User: The target is Gp07 from Naesvirus.

Target sequence: MSVTRRGLTLPKDRYKSMSVKAGVLAGATYPDESGKKLADGTILKKDPRAGLPVAMIAMALNYGTSKLPARPFMEKTIADRSAEWIKGLTVMMTMGYDAEVAMGQIGQAMKDDIKTTISEWPADNNADWAGKKGFNHGLIWTSHLLNSIEQEIVK

Starting minibinder: NKNLAYFGGGAHISMEDLLENSIDKLEDRIEDLEENDGDEDIIEEAEELIERTEKVLEQYGKDPEKEPDDEEIKDILKKANEIISEDYEANQ

A model of the two together, with the target as the first chain:
């Protein structure tokens, strides 16, 4: 539907925006790992993550809580990579790609970059938790956060 | 498609962000040209392109009535890239 401009002045025309975002799948929840034998030989009696939204836990990990240090993987990725994302989008559009196609490619890069930050996160667990996990890696125990990162175009 | 939970500022890039970045780069280029006694015609071209880009940005809003002029946006980005390019100095 087009807007006519003849003779009858209307409110200023406004463009429909398009954007791309990357984050955690809204419907993703943690499975129940209760009963799992931990690396120190103990049995996990109750998995405190079971059934909770991955996005809620991701927020707590990223910003920290009174009980958890901040592990700001989202902010770090954005700080490290956003200039390259915008540059890539610009280059694609100057080459003639449709905005939606360009946004889709950048969305995939954003998703991949967030996952890389998580995968490369330092070994910053406390010793007790590292012992129970069997390894030391911040942000990863069962990889559900990593596997819940996705991207989408928003119109 | 997918529903994403978006927290904090998240990873989010809009068409407005793209155009604002183009303006920022043009402003940086103008500053560099002014500091190095660069071509005044290029500075004026960059200033006019910033104004043109700002007019496009002003058209974005919550309740849209039309699709963006993709060819105008592509032309803005192409011309900005040519002005921002350091080929000017390399070709001297």
């Amino acid at each position: 539907m087009s807007v006519t401009r003849r003779g009858l002045t209307l409110p200023k025309d406004r463009y429909k925006s398009m954007s791309v975002k990357a984050g955690v799948l809204a419907g993703a929840t943690y499975p129940d790992e209760s009963g799992k034998k931990l690396a120190d030989g103990t049995i996990l009696k109750k998995d405190p993550r079971a059934g909770l939204p991955v996005a809620m836990i991701a927020m707590a990990l990223n910003y920290g809580t009174s009980k958890l240090p901040a592990r700001p993987f989202m902010e770090k990725t954005i700080a490290d990579r956003s200039a390259e994302w915008i540059k890539g989008l610009t280059v694609m559009m100057t080459m003639g790609y449709d905005a939606e196609v360009a946004m889709g490619q950048i969305g995939q890069a954003m998703k991949d970059d967030i996952k890389t930050t998580i995968s490369e996160w330092p070994a910053d667990n406390n010793a007790d938790w590292a012992g129970k996990k069997g390894f030391n890696h911040g942000l990863i125990w069962t990889s559900h956060l990593l596997n819940s990162i996705e991207q989408e175009i928003v119109k | 498609n997918k529903n994403l939970a978006y927290f904090g500022g998240g990873a989010h890039i809009s068409m407005e962000d793209l155009l604002e970045n183009s303006i920022d780069k043009l402003e940086d280029r103008i500053e560099d040209l002014e500091e190095n006694d660069g071509d005044e015609d290029i500075i004026e071209e960059a200033e006019e392109l910033i104004e043109r880009t700002e007019k496009v940005l002003e058209q974005y809003g919550k309740d849209p009535e039309k699709e963006p002029d993709d060819e105008e946006i592509k032309d803005i980005l192409k011309k900005a890239n040519e002005i921002i390019s350091e080929d000017y100095e390399a070709n001297q």

Advisor: The structures and outcomes here all come from computer prediction, not from laboratory measurement.

User: What does G61A do to the binder?

Advisor: It is predicted to destabilize the complex. Gly61 sits in a loop that grazes the target's Arg14 and Tyr15, whereas alanine keeps no steady contact. The loop may need a backbone shape that glycine adopts more easily.

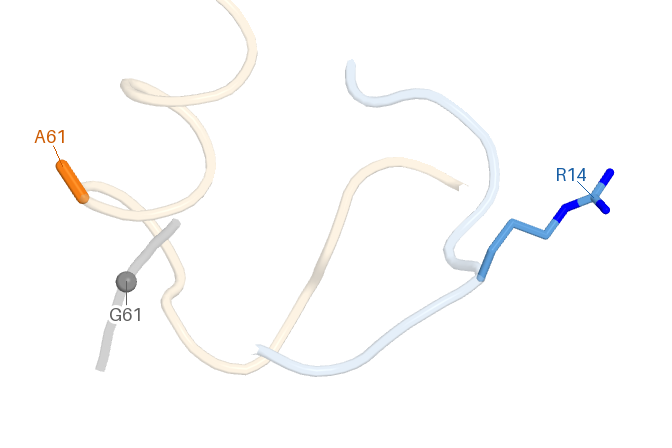
G61A near the target's Arg14, with the old side chain gray, the new one orange and target residues blue. Here and below, any dashes link polar atoms that lie close in one sampled model; a bond that most other predictions lack is treated as absent in the text.

User: What about Y60R, next door?

Advisor: Computed binding goes down. Tyr60 lies against the target's Tyr15, Lys16 and Ser17, while arginine keeps only Tyr15. Despite small gains elsewhere, the binder's Met15 also loses the target's Ala99. A flat ring probably suits this loop better than a flexible, positive side chain near a lysine.

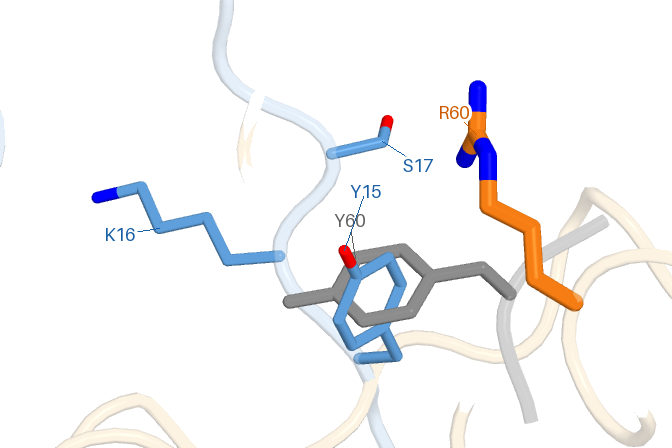
Y60R with the target's Tyr15, Lys16 and Ser17.

User: How does a mutant with N3F and A5I fare?

Advisor: It is far less likely to bind, by the model. In the incumbent, Asn3 and Ala5 form backbone hydrogen bonds with the target's Ala26 and Val24, but the mutant has no reliable placement. Added bulk could disrupt that pairing, though this mutant cannot show which mutation is responsible.

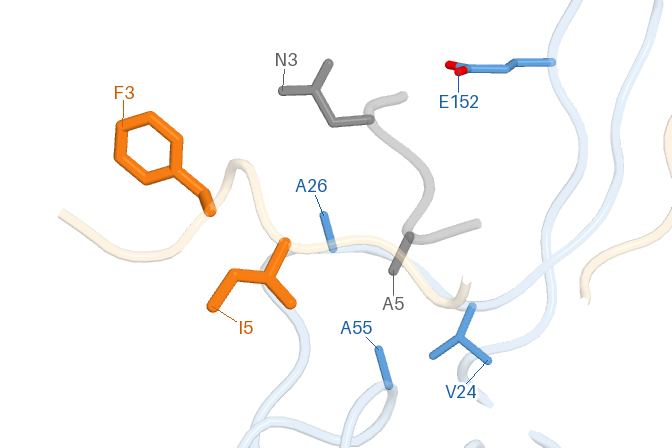
N3F and A5I laid onto the incumbent's pose, with the target's Val24, Ala26, Ala55 and Glu152.

User: And L18F, in the binder's first helix?

Advisor: The mutant is predicted to bind more weakly. Leu18 rests on the target's Leu89 and Thr90. Phenylalanine keeps both and reaches Ile86, but the binder's Asn21 loses its own contact with that residue. The larger ring may be displacing a neighbor instead of filling empty space.

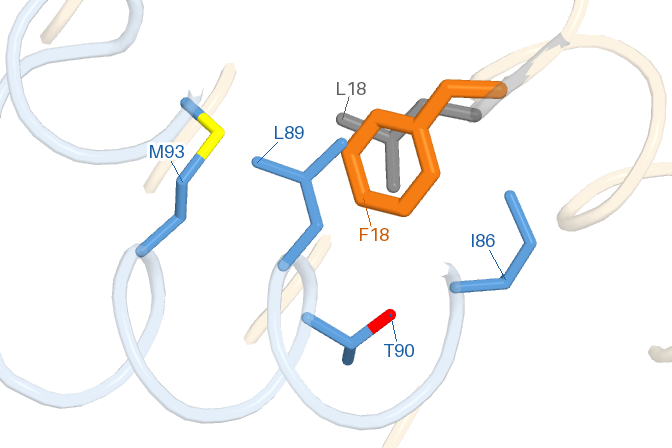
L18F with the target's Ile86, Leu89, Thr90 and Met93.

User: What happens with A11W and L18N together?

Advisor: Computed binding drops sharply, and the model cannot settle on a pose. Ala11 normally hydrogen-bonds to the backbone of the target's Ala22 and nestles against Ile78 and Trp85, where tryptophan is probably too large. Asparagine at binder position 18 also puts a polar group where leucine covered the target's Leu89. Either could do the damage.

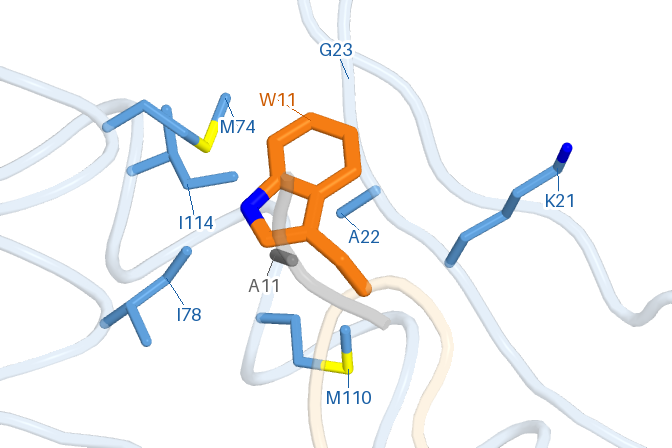
A11W laid onto the incumbent's pose, with target residues including Ala22, Met74, Ile78 and Met110.

User: How about N3D with I13Q?

Advisor: The pair is computed to be strongly unfavorable, again leaving no dependable pose. Ile13 pairs with the backbone of the target's Val20 and presses against Trp85 and Ile86, a hydrophobic surface that glutamine should suit poorly. Asp3 meanwhile adds negative charge near the target's Glu152. The two effects cannot be separated here.

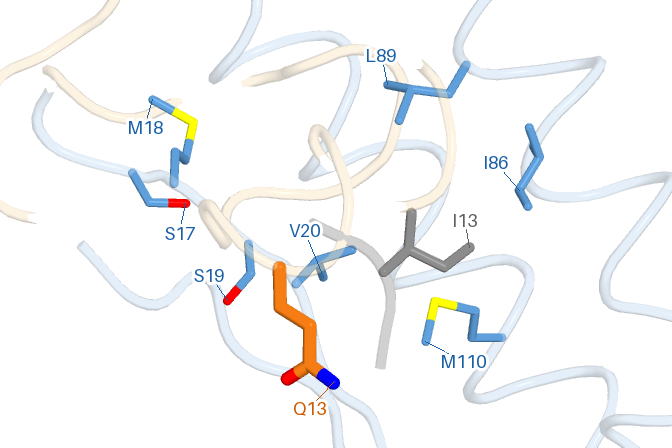
I13Q laid onto the incumbent's pose, with target residues including Val20, Ile86, Leu89 and Met110.

User: What does N3S do alone?

Advisor: Computed binding is essentially unchanged, so the incumbent stays. Serine makes the same backbone hydrogen bond to the target's Ala26 as asparagine, suggesting that the main chain does the work here.

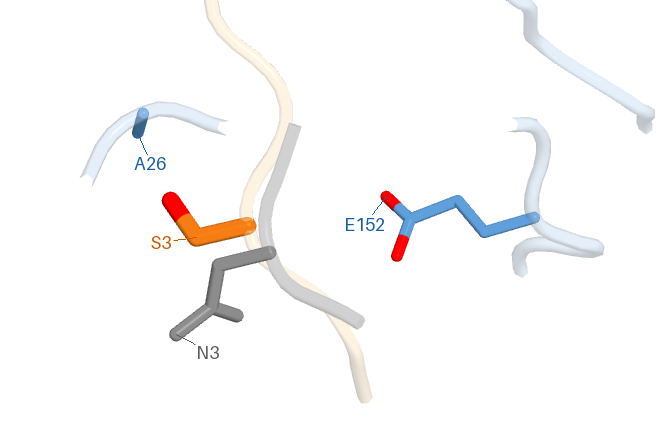
N3S with the target's Ala26 and Glu152.

User: And Y6N?

Advisor: It is predicted to stabilize the complex, and this mutant becomes the incumbent. Tyr6 leans on the target's Lys21, whereas asparagine only brushes Met59, and the binder's Leu4 gains contact with the target's Gly23. The contacts don't fully explain the gain, although a smaller residue might let this loop settle closer.

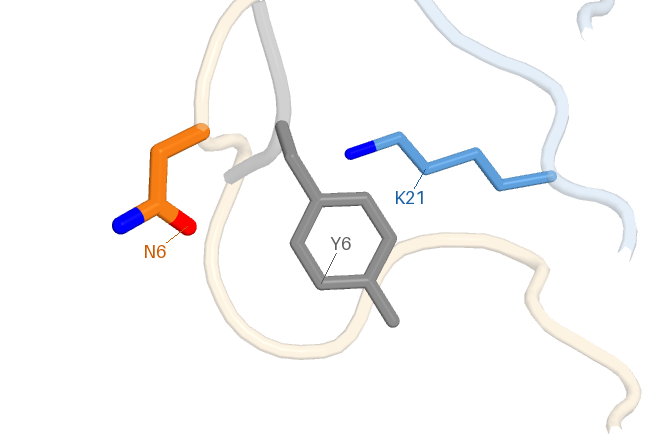
Y6N with the target's Lys21.

User: With Asn6 in place, what do G61E and D63M do?

Advisor: Together they are predicted to weaken binding. Met63 forms a backbone hydrogen bond with the target's Arg14, which Asp63 only skimmed. Glu61, however, loses glycine's light contact with the target's Tyr15 and makes no salt bridge to Arg14. Losing glycine may be the cost, as with G61A, but Met63 could also contribute.

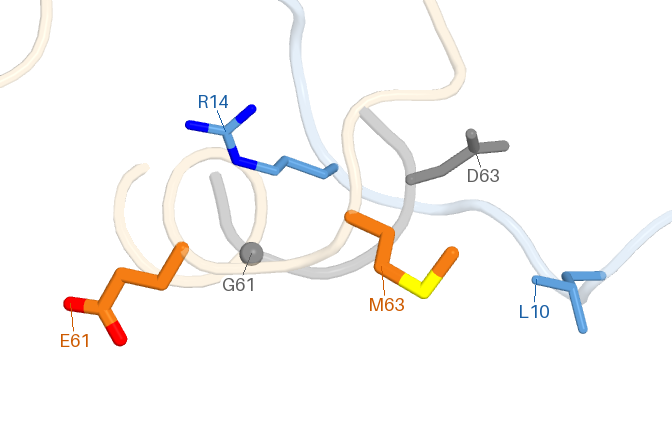
G61E and D63M near the target's Leu10 and Arg14, with the old binder laid onto the new pose.

User: What about N3F on its own?

Advisor: It is computed to be about neutral and is not kept. Phenylalanine preserves the backbone bond to the target's Ala26, though not the one Asn3 makes to Glu152 in this incumbent. That tolerance points to A5I, or the combination, as the problem in the earlier double mutant, with the caveat that binder position 6 has since changed.

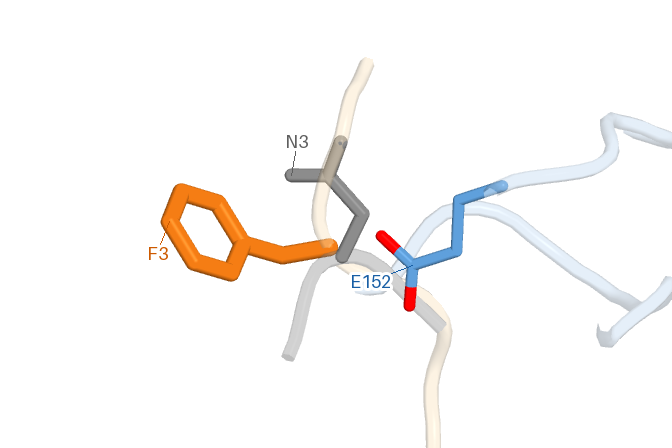
N3F with the target's Glu152.

User: How do A11G and P68I fare together?

Advisor: This mutant is less likely to bind, by the model. Gly11 keeps the backbone bond to the target's Ala22 but gives up alanine's packing against Ala22, Ile78 and Trp85. Ile68 trades proline's packing on the target's Tyr15 for a backbone hydrogen bond, and nearby contacts rearrange. An emptied hydrophobic pocket is a plausible cause, though neither mutation is isolated.

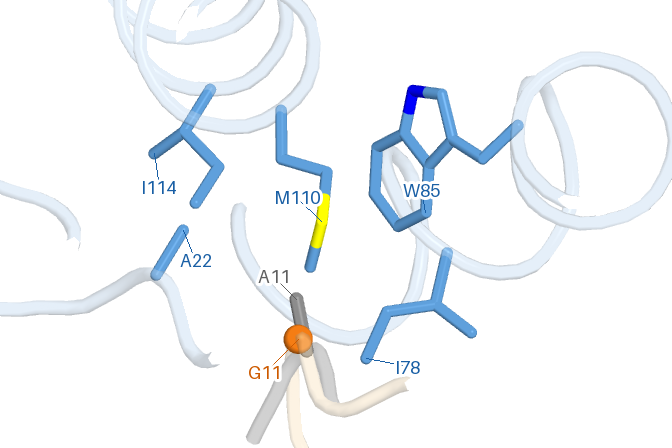
A11G with the target's Ala22, Ile78, Trp85, Met110 and Ile114.

User: What is the effect of E16F?

Advisor: Computed binding goes down. Glu16 hydrogen-bonds to the target's Ser17, while phenylalanine merely lies against Ser17 and Tyr15. Some contacts appear elsewhere, but the binder's Met15 loses the target's Met18 and Ala99, and the binder's Ile13 loses Ile86. The ring seems to sacrifice a polar bond and unseat its hydrophobic neighbors.

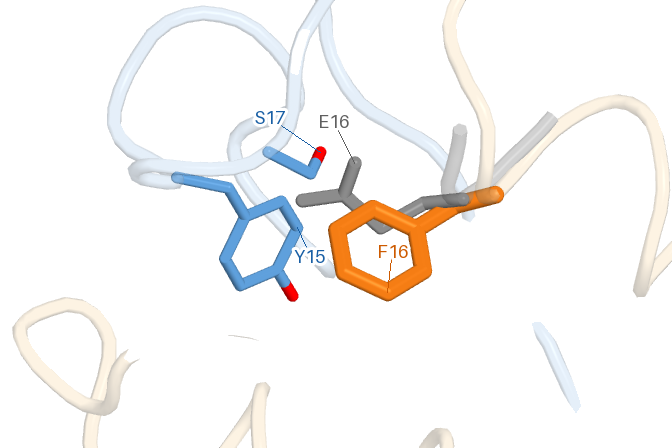
E16F with the target's Tyr15 and Ser17.

User: And A11P with H12E?

Advisor: The mutant is predicted to bind more tightly and replaces the incumbent. Pro11 retains alanine's contacts and extends to the target's Met110 and Ile114, while the binder's Ile13 also reaches Met110. Glu12, like histidine, hydrogen-bonds to the target's Ser19 and lies against Lys21. Proline's compact ring probably fills the pocket better, and glutamate may complement the lysine's charge, but neither can be credited alone.

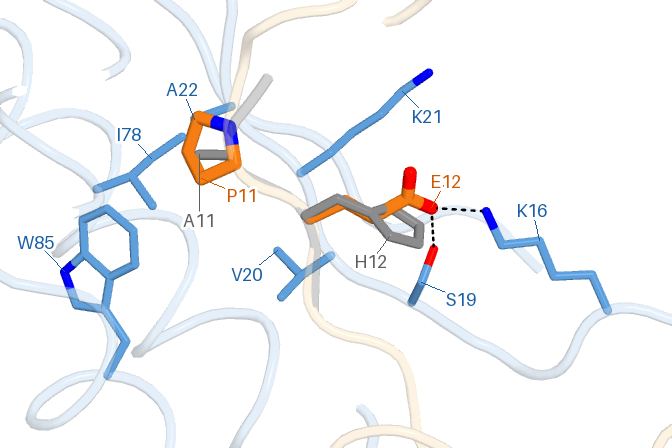
A11P and H12E with target residues including Ser19, Lys21, Ala22, Ile78 and Trp85.

User: What does G61A do in this new background?

Advisor: It is again computed to be unfavorable. Gly61 now forms a backbone hydrogen bond with the target's Tyr15, which alanine loses, leaving only a glancing contact with Arg14. The salt bridge from the binder's Lys74 to the target's Asp98 also disappears. This supports the inference that the loop needs glycine's conformational freedom.

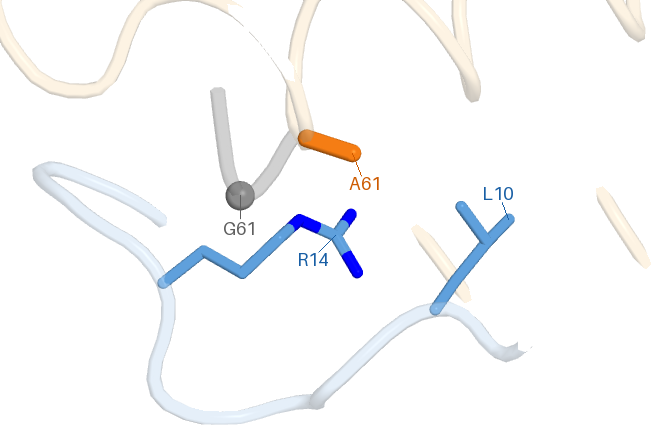
G61A near the target's Leu10 and Arg14, with the old binder laid onto the new pose.

User: What about F7Q with G8D?

Advisor: They are predicted to destabilize the complex greatly, and the binder adopts a different pose. Phe7 had been tucked among the target's Val24, Ala58, Met59, Asn62 and Met74, with Gly8 just touching Tyr63. Now Gln7 hydrogen-bonds through backbone to the target's Arg71, and Asp8 meets Trp129 and forms a salt bridge with Lys133. These contacts apparently cannot replace the aromatic anchor, although losing glycine may matter too.

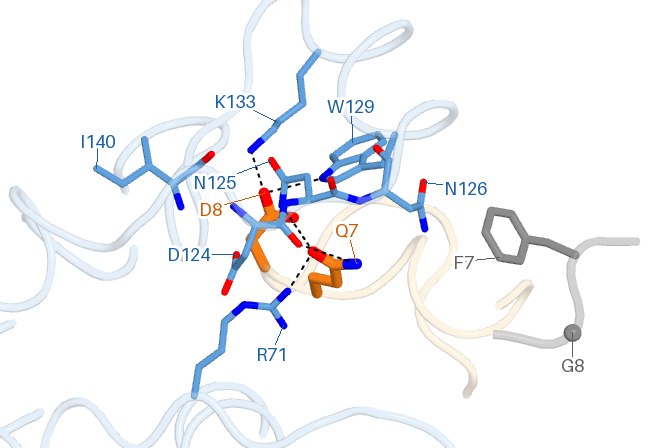
F7Q and G8D with target residues including Arg71, Trp129 and Lys133, with the old binder laid onto the new pose.

User: Which design is best overall?

Advisor: The incumbent carrying Y6N, A11P and H12E. It is predicted to bind far more tightly than the starting design, with a confidently modelled interface.

Final sequence: NKNLANFGGGPEISMEDLLENSIDKLEDRIEDLEENDGDEDIIEEAEELIERTEKVLEQYGKDPEKEPDDEEIKDILKKANEIISEDYEANQ

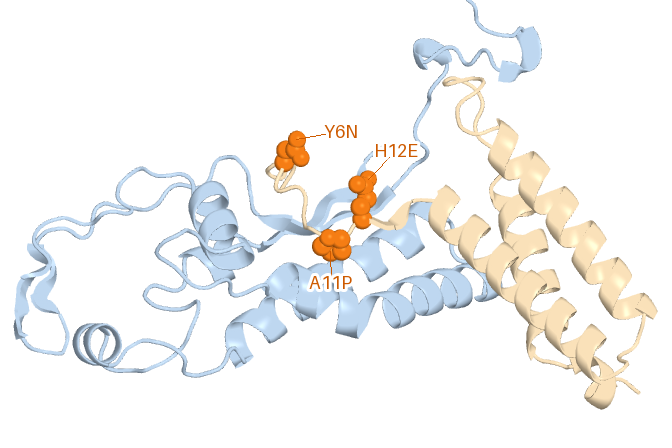
The final complex, with the target pale blue, the binder pale orange and the side chains changed from the start as orange spheres.

User: So what does this target want from a binder?

Advisor: The predictions favor an extended segment whose backbone pairs with the target's Met18 to Ala26, through binder positions 3, 5, 11, 13 and 15. Hydrophobic side chains anchor it: Leu4 by the target's Leu25, Phe7 by Met59 and Met74, a compact Pro11 by Ile78 and Trp85, Ile13 by Trp85 and Ile86, Met15 by Met93 and Met103, and Leu18 by Leu89.

Around that core, they favor the binder's Glu12 and Glu16 hydrogen-bonding to the target's Ser19 and Ser17, asparagine over tyrosine at binder position 6, and the retention of Tyr60 and Gly61. Binder position 3 accepts serine or phenylalanine.

They argue against phenylalanine at binder positions 16 and 18, arginine at 60, and replacing Gly61. On the weaker evidence of double mutants, they also discourage polar residues at 7, 13 and 18, extra bulk at 5, and either tryptophan or glycine at 11.